User: The target is a DUF402 domain-containing protein from Lapillicoccus sp.

Target sequence: MATHAGAVVRVRYTKYGGSPHWEMDLRDLGEDDHGRWLGSPAGMPMRRPGMESWTEAESAFLVPWRGDFVASFNGPAAPVAIYVDVTDTPSWTTGRVGDEVGRVQGDTVRAVDLDLDVVQLADGTLFVDDEDEFEEHQVRYGYPADVISAAQASCDAVVAAIVAGEEPWASIGHRWSMVAADVGLAPLPDWANGGRS

Starting nanobody, numbered sequentially like the target: EVQLVESGGGLVQTGGSLRLSCTASGSISSLYQMGWYRQVPGTQYELVAGISSFGVTVYEDSVKGRFTISRDNAKNTLYLQMNSLKPEDTGMYYCAGLTYRGRYDSWGQGTQVTVSS

In silico complex, binder last:
């Protein structure tokens, strides 16, 4: 079976309050009980105003049916095996093709980045990153108390699930990263103007 | 807080070569990815070439095969070897680096490259 390039799906992060943050275009890999999976082989470009980055290994991204995060599962060449961005509830804008709601070219998933990250390194080391940024941004962007509580609860739940060896953290995410290795890179998206920081 | 300083720009004729250097005030090993960006006045910055701390490189299509990026962590230096230069390569070239997932980024002040026909 020839590997096909799935429909292009845009992932668009913002800061709380709507300021642009990271954006990337990924291929739709399919769905399972955990969520919708997106992915790319190595070299996937990611952009934010004034900065570009790229992935060093194949990556599969989970946009979960339940949970306030977006997770990436990286192939074995990456120093970070699992990277979880704690967000608000991800939301979808479906494509413009007729009655094909949920079957998409041009779908966008949006999420507000709430700073906290759960990181598992290739050697298995697990930690939460950017707690100081989370505290700073609570003041800078004026996070409401319920947003703060939800972000912390999501972070804690993901950590607990990984420690407990629950799926998709234990094996299913890795399987999807192998699928991601076989798709083509999405075209580089146009970037909004932004300042260098 | 690493400070980056570019050098090696200048005026060169079409078909010529230049080697850009970017020297850091401190260790660049904490910079997960580094790259050369260019700006033609009135346009946005574009990534020309990038390299990760593990040696994975990316290139803009228009420079692929002509430019080579490399980094020497022991010397805290990033390089861009620019061969077969064209007038469209003219611009201000900036060295930049960022930590994993970009919490912090560092930028140089730029070095001018001008390719005459």
């Amino acid at each position: 079976m020839a590997t096909h390039a799935g429909a292009v799906v845009r992932v668009r992060y913002t800061k709380y309050g709507g300021s642009p943050h990271w954006e990337m275009d990924l291929r739709d890999l399919g769905e399972d009980d955990h969520g919708r999976w997106l992915g790319s082989p190595a070299g996937m470009p990611m952009r934010r105003p004034g900065m570009e980055s790229w992935t060093e290994a194949e990556s599969a991204f989970l946009v979960p049916w339940r949970g306030d995060f977006v997770a990436s599962f990286n192939g074995p060449a990456a120093p970070v095996a699992i990277y979880v961005d704690v967000t608000d509830t991800p939301s979808w804008t479906t494509g413009r093709v007729g009655d094909e709601v949920g079957r998409v070219q041009g779908d966008t998933v949006r999420a507000v980045d709430l700073d906290l990250d759960v990181v598992q390194l290739a050697d298995g080391t697990l930690f939460v990153d950017d707690e100081d940024e989370f505290e700073e941004h609570q003041v800078r962007y004026g996070y409401p108390a319920d947003v703060i509580s939800a972000a912390q609860a999501s972070c804690d739940a993901v950590v607990a699930a990984i420690v407990a060896g629950e799926e998709p953290w234990a094996s299913i995410g890795h399987r999807w990263s192998m699928v991601a290795a076989d798709v083509g890179l999405a075209p580089l998206p146009d970037w909004a103007n932004g300042g260098r920081s | 807080e690493v400070q980056l300083v570019e050098s090696g720009g200048g005026l060169v004729q079409t078909g010529g070569s230049l080697r850009l250097s970017c020297t850091a005030s401190g260790s660049i090993s904490s910079l997960y990815q580094m790259g050369w960006y260019r700006q033609v006045p009135g346009t946005q910055y574009e990534l020309v070439a990038g390299i990760s701390s593990f040696g994975v490189t990316v290139y803009e299509d228009s420079v692929k095969g002509r430019f080579t990026i490399s980094r020497d962590n022991a010397k805290n230096t990033l390089y861009l070897q620019m061969n077969s230069l064209k007038p469209e390569d003219t611009g201000m070239y900036y060295c930049a680096g960022l930590t994993y997932r970009g919490r912090y980024d560092s930028w140089g002040q730029g070095t001018q490259v001008t390719v005459s026909s």

Expert: Every structure and binding effect described here is a computational prediction, not a measurement.

User: Does R103K give the target a stronger partner than the starting nanobody?

Expert: Yes, a stronger predicted partner. The starting design has no reliable placement, whereas K103, in CDR3, forms salt bridges with the target's D117 and D130 and hydrogen-bonds to its D115 backbone. Arginine is also positive, so charge alone cannot explain the gain. This mutant becomes the template, the best design so far.

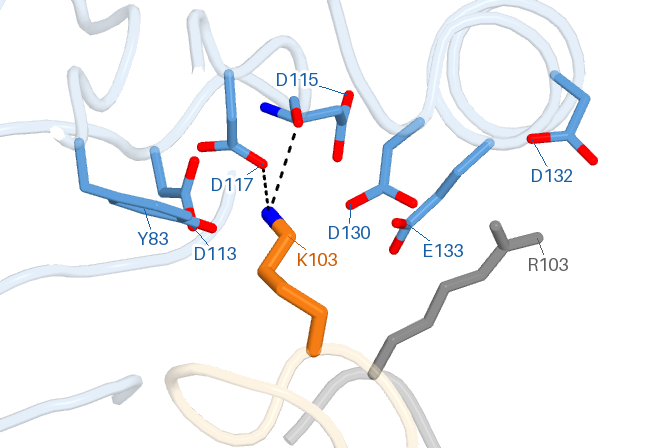
R103K near the target's D115, D117 and D130, with the old side chain gray, the new one orange and target residues blue. These views use one predicted model apiece and draw its polar contacts as dashes; the description keeps to bonds found in a majority of the models.

User: Does G102R+D105W make this binder stickier?

Expert: No, it is predicted to be far less sticky. In the template's CDR3, the G102 backbone hydrogen-bonds to the target's R48, while D105 pairs with that arginine and rests against M51. The mutant has no dependable pose. Trading an acid for another positive charge near R48 may be responsible.

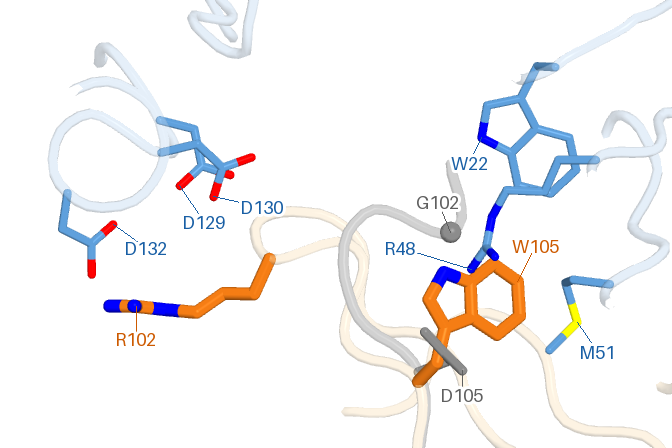
G102R+D105W laid onto the template's pose, near the target's R48 and M51.

User: Predict the outcome of Q33G on complex formation.

Expert: Complex formation is predicted to be strongly disfavoured. Q33, in CDR1, hydrogen-bonds to the target's S53 and W54 backbone and lies against W54 and E56. Glycine has no side chain to do this, and the binder no longer settles reliably.

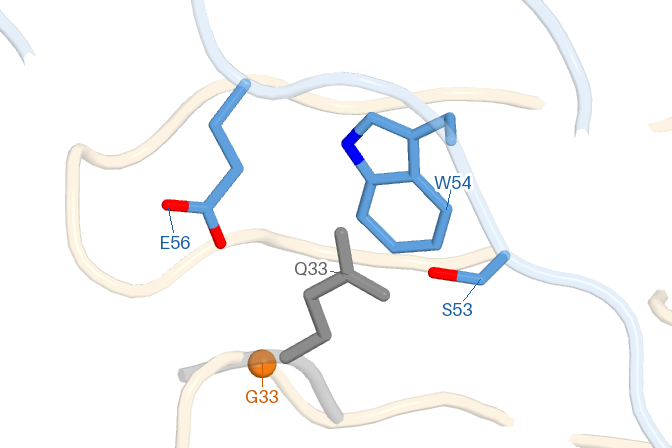
Q33G laid onto the template's pose, beside the target's S53, W54 and E56.

User: Does L98A+G102L give the target a stronger partner?

Expert: No, a much weaker one is expected, with no trustworthy pose. Alanine shortens the CDR3 side chain that covers the target's M51, and leucine adds bulk where the G102 backbone meets the target's R48. Either could be costly.

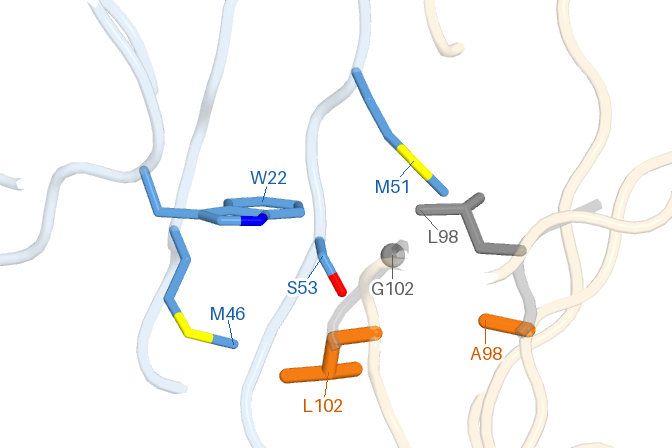
L98A+G102L with the target's W22, M46, M51 and S53.

User: Is the binder stickier with R101V+G102F?

Expert: No, less sticky in the prediction. V101 still touches the target's Y83 but gives up arginine's bonds to W22, S72 and D85. F102 nestles against the target's W22, M46 and S53, yet the backbone bond to R48 goes, and the binder's Y100 leaves the target's Y83. The new packing apparently fails to compensate.

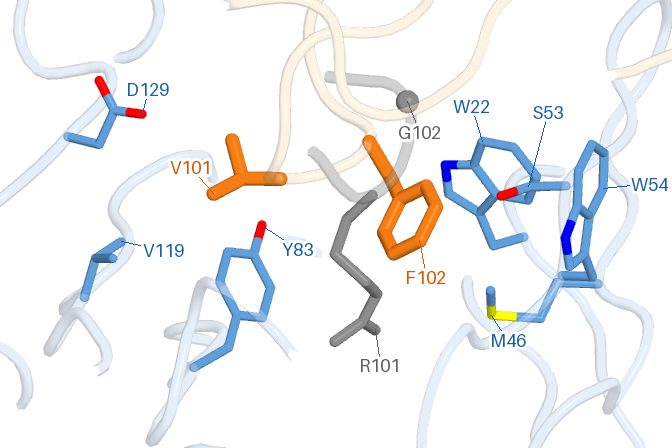
R101V+G102F among the target's W22, M46, S53 and Y83.

User: How does S52N+G102K affect complex formation?

Expert: It is predicted to be heavily disfavoured, and the binder's position becomes uncertain. S52, in CDR2, only grazes the target's W54 and E56, while G102 bonds to its R48. Every mutant replacing G102 has fared worse, suggesting that glycine suits this spot, though each carries a second edit.

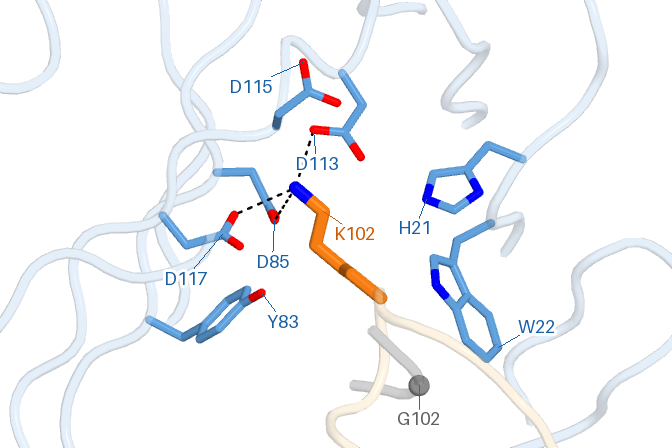
G102K, from S52N+G102K, with the target's W22, Y83, D85 and D117.

User: Would G50V+Y104K make a stronger partner?

Expert: No, a weaker predicted partner, without a reliable pose. G50, in CDR2, just brushes the target's W54, so valine may crowd it. In CDR3, lysine replaces a tyrosine that hydrogen-bonds to the target's D130. The two effects cannot be separated.

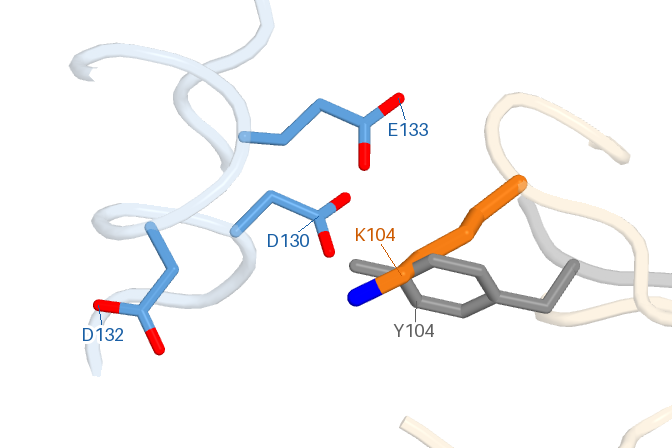
Y104K, from G50V+Y104K, near the target's D130, D132 and E133.

User: Does V56F+Y100F make the binder stickier?

Expert: Yes, it is predicted to be stickier. In CDR2, V56 hardly reaches the target, whereas F56 lies against its A42, G43 and W54. In CDR3, F100 loses tyrosine's hydrogen bond to the target's N74 but stays against V80 and Y83. Added aromatic packing is a plausible cause, though neither edit is tested alone. This becomes the template.

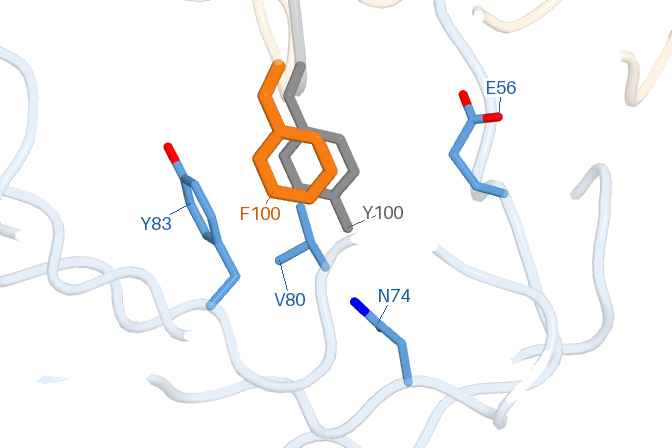
Y100F, from V56F+Y100F, beside the target's N74, V80 and Y83.

User: What does R101Y+D105Y do to complex formation?

Expert: It is predicted to be strongly disfavoured, with no convincing pose. R101 bonds to the target's W22 and S72 and leans on F61 and Y83, while D105 pairs with the target's R48. Tyrosine cannot make that salt bridge, and two new rings may be hard to accommodate.

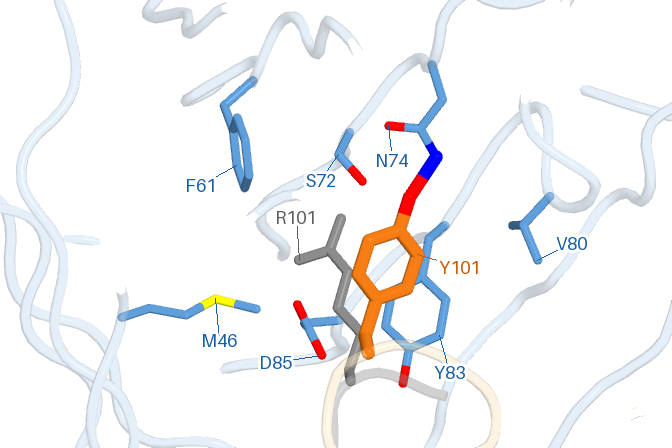
R101Y, from R101Y+D105Y, among the target's F61, S72, Y83 and D85.

User: Does Y32V give the target a stronger partner?

Expert: No, an equivalent one is predicted. Y32, in CDR1, rests on the target's E56, P79 and V80, while valine makes no lasting contact. That packing seems dispensable, and the template keeps Y32.

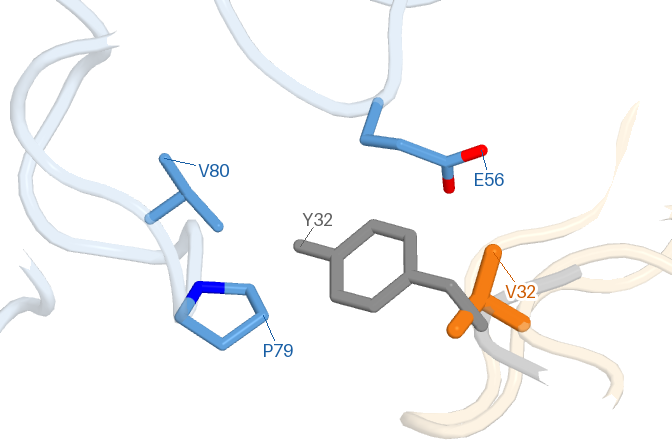
Y32V near the target's E56, P79 and V80.

User: Does G50D+F56Y make it stickier?

Expert: No, far less sticky by prediction, and it cannot be placed reliably. Aspartate puts a charge where G50 skims the target's W54, and tyrosine adds a hydroxyl to the ring against the target's A42, G43 and W54. Added polarity or bulk may suit this patch poorly.

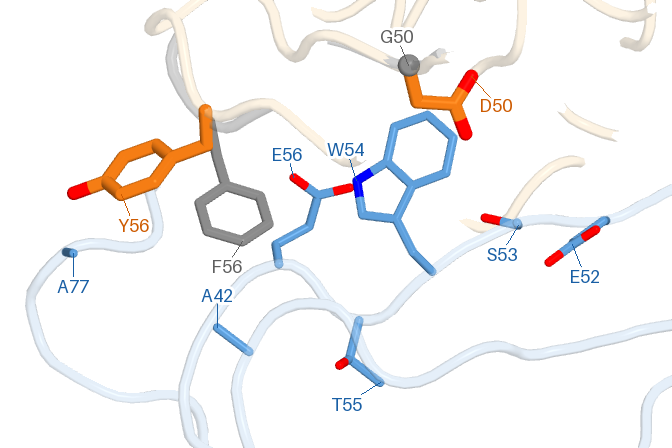
G50D+F56Y laid onto the template's pose, near the target's A42, E52 and W54.

User: Predict the effect of S52H+F54S on complex formation.

Expert: It is predicted to be sharply disfavoured, with an uncertain pose. In this template's CDR2, S52 hydrogen-bonds to the target's E56, and F54 covers E56, A78 and P79. Histidine may be too large for the first role, and serine too small for the second.

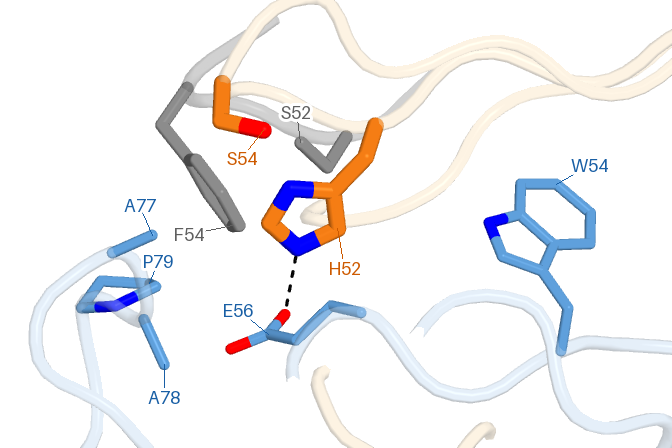
S52H+F54S around the target's E56, A78 and P79.

User: Is F54L+R101S a stronger partner?

Expert: No, a far weaker one is expected, again lacking a dependable pose. Leucine stays hydrophobic but removes the flat ring from the target's A78 and P79. Serine lacks the reach of R101 toward the target's F61, S72 and Y83. Either edit could account for the drop.

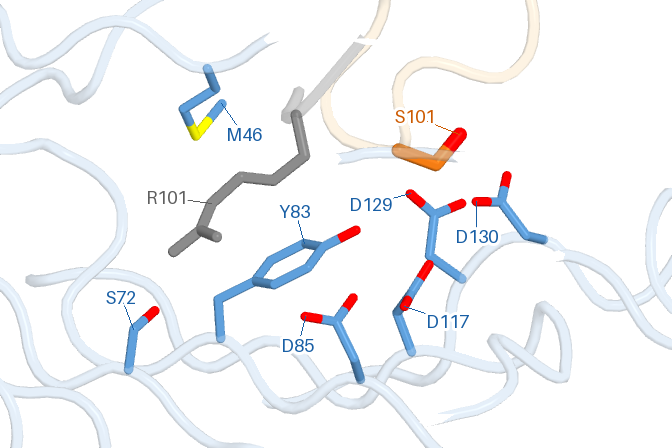
R101S, from F54L+R101S, laid onto the template's pose near the target's S72, Y83 and D85.

User: Does R101G+D105E make the binder stickier?

Expert: Yes, stickier in the prediction. G101 sheds arginine's contacts and only grazes the target's Y83, while E105 keeps the salt bridge to R48 and the contact with M51. The binder's K103 gains the target's E133, and its Y32 leaves the target's P79. Glycine's flexibility or glutamate's reach may seat the loop better. Either way, R101 is not essential here, and this becomes the template.

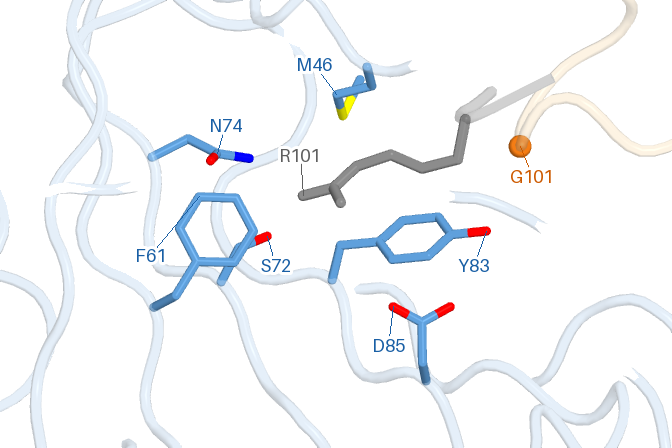
R101G, from R101G+D105E, near the target's F61, S72 and Y83.

User: How does E105I affect complex formation?

Expert: It is predicted to be strongly disfavoured. Isoleucine holds neither R48 nor M51 on the target, and the binder shifts. Its Y104 moves onto M51, but F100 loses the target's Y83, and K103 stops packing against D130 and E133. This single edit suggests that the acid anchors CDR3, consistent with the poor results of both aromatic replacements.

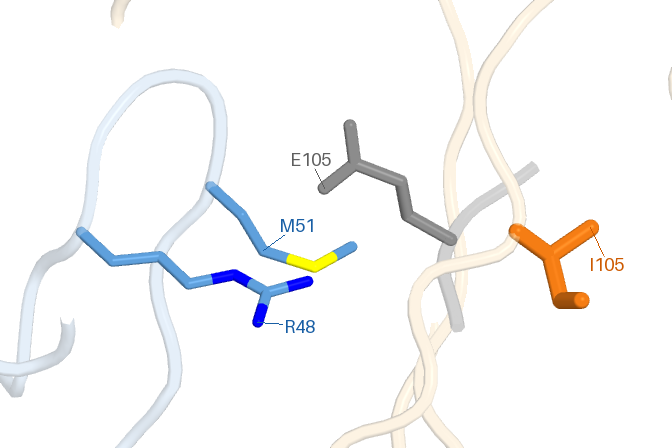
E105I beside the target's R48 and M51.

User: Does V58L give the target a stronger partner?

Expert: No, a roughly equal one is predicted. Both side chains sit against the target's W54 from CDR2, and the extra carbon finds no new partner. The template keeps V58.

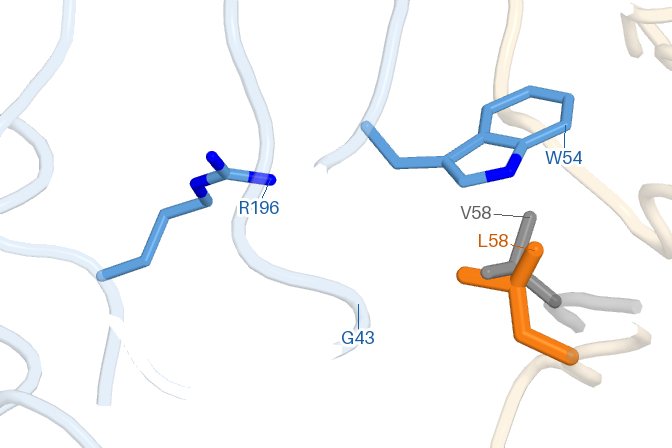
V58L with the target's G43, W54 and R196.

User: Is the binder stickier with Y32H+Y104S?

Expert: Yes, it is predicted to be stickier. H32 keeps tyrosine's hydrogen bond to the target's E56 without packing against it. Y104 has no persistent contact in this template, and S104 only brushes the target's R48. These contacts do not explain the gain. The mutant becomes the template.

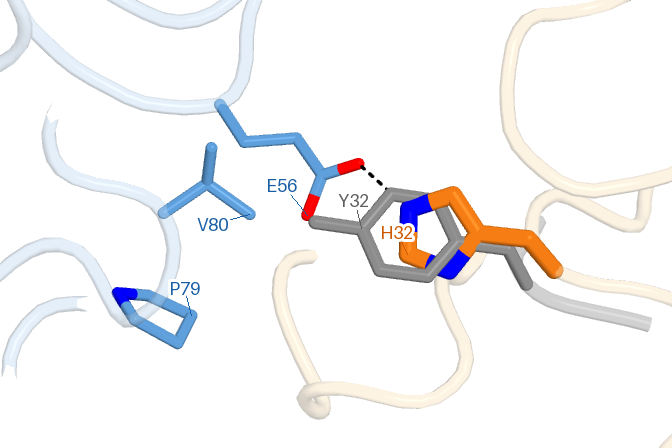
Y32H, from Y32H+Y104S, near the target's E56, P79 and V80.

User: Which design is best overall, and what does this target want?

Expert: The best carries Y32H+V56F+Y100F+R101G+R103K+Y104S+D105E. It is predicted to bind far better than the start, with a confidently modelled interface.

Its sequence: EVQLVESGGGLVQTGGSLRLSCTASGSISSLHQMGWYRQVPGTQYELVAGISSFGFTVYEDSVKGRFTISRDNAKNTLYLQMNSLKPEDTGMYYCAGLTFGGKSESWGQGTQVTVSS

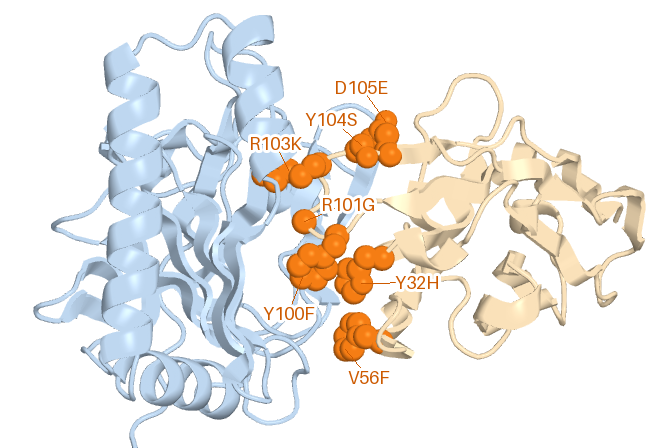
The final complex, with the target pale blue, the binder pale orange and side chains that differ from the start as orange spheres.

The predictions favor complementary charges in CDR3: lysine at 103 for the target's acidic D113, D117, D130 and E133, and an acid at 105 for its R48. They also favor Q33 bonding to the target's S53, W54 and E56. Single edits support these three positions.

Hydrophobic side chains supply much of the remaining modelled interface. The binder's F56 and V58 meet the target's W54, F54 covers its P79 and V80, F100 its V80, Y83 and V119, and L98 its W22 and M51. Framework residues Y37, L47 and W107 line the target's strand from M51 to W54.

On evidence from paired edits, the predictions favor keeping binder positions 50, 52, 101 and 102 small, with glycine at all but S52. Positions 32 and 58 tolerate some change. The edits to avoid are those that strip away Q33, remove the acid at 105 or, less certainly, replace the ring at 54 or add bulk at 50 and 102.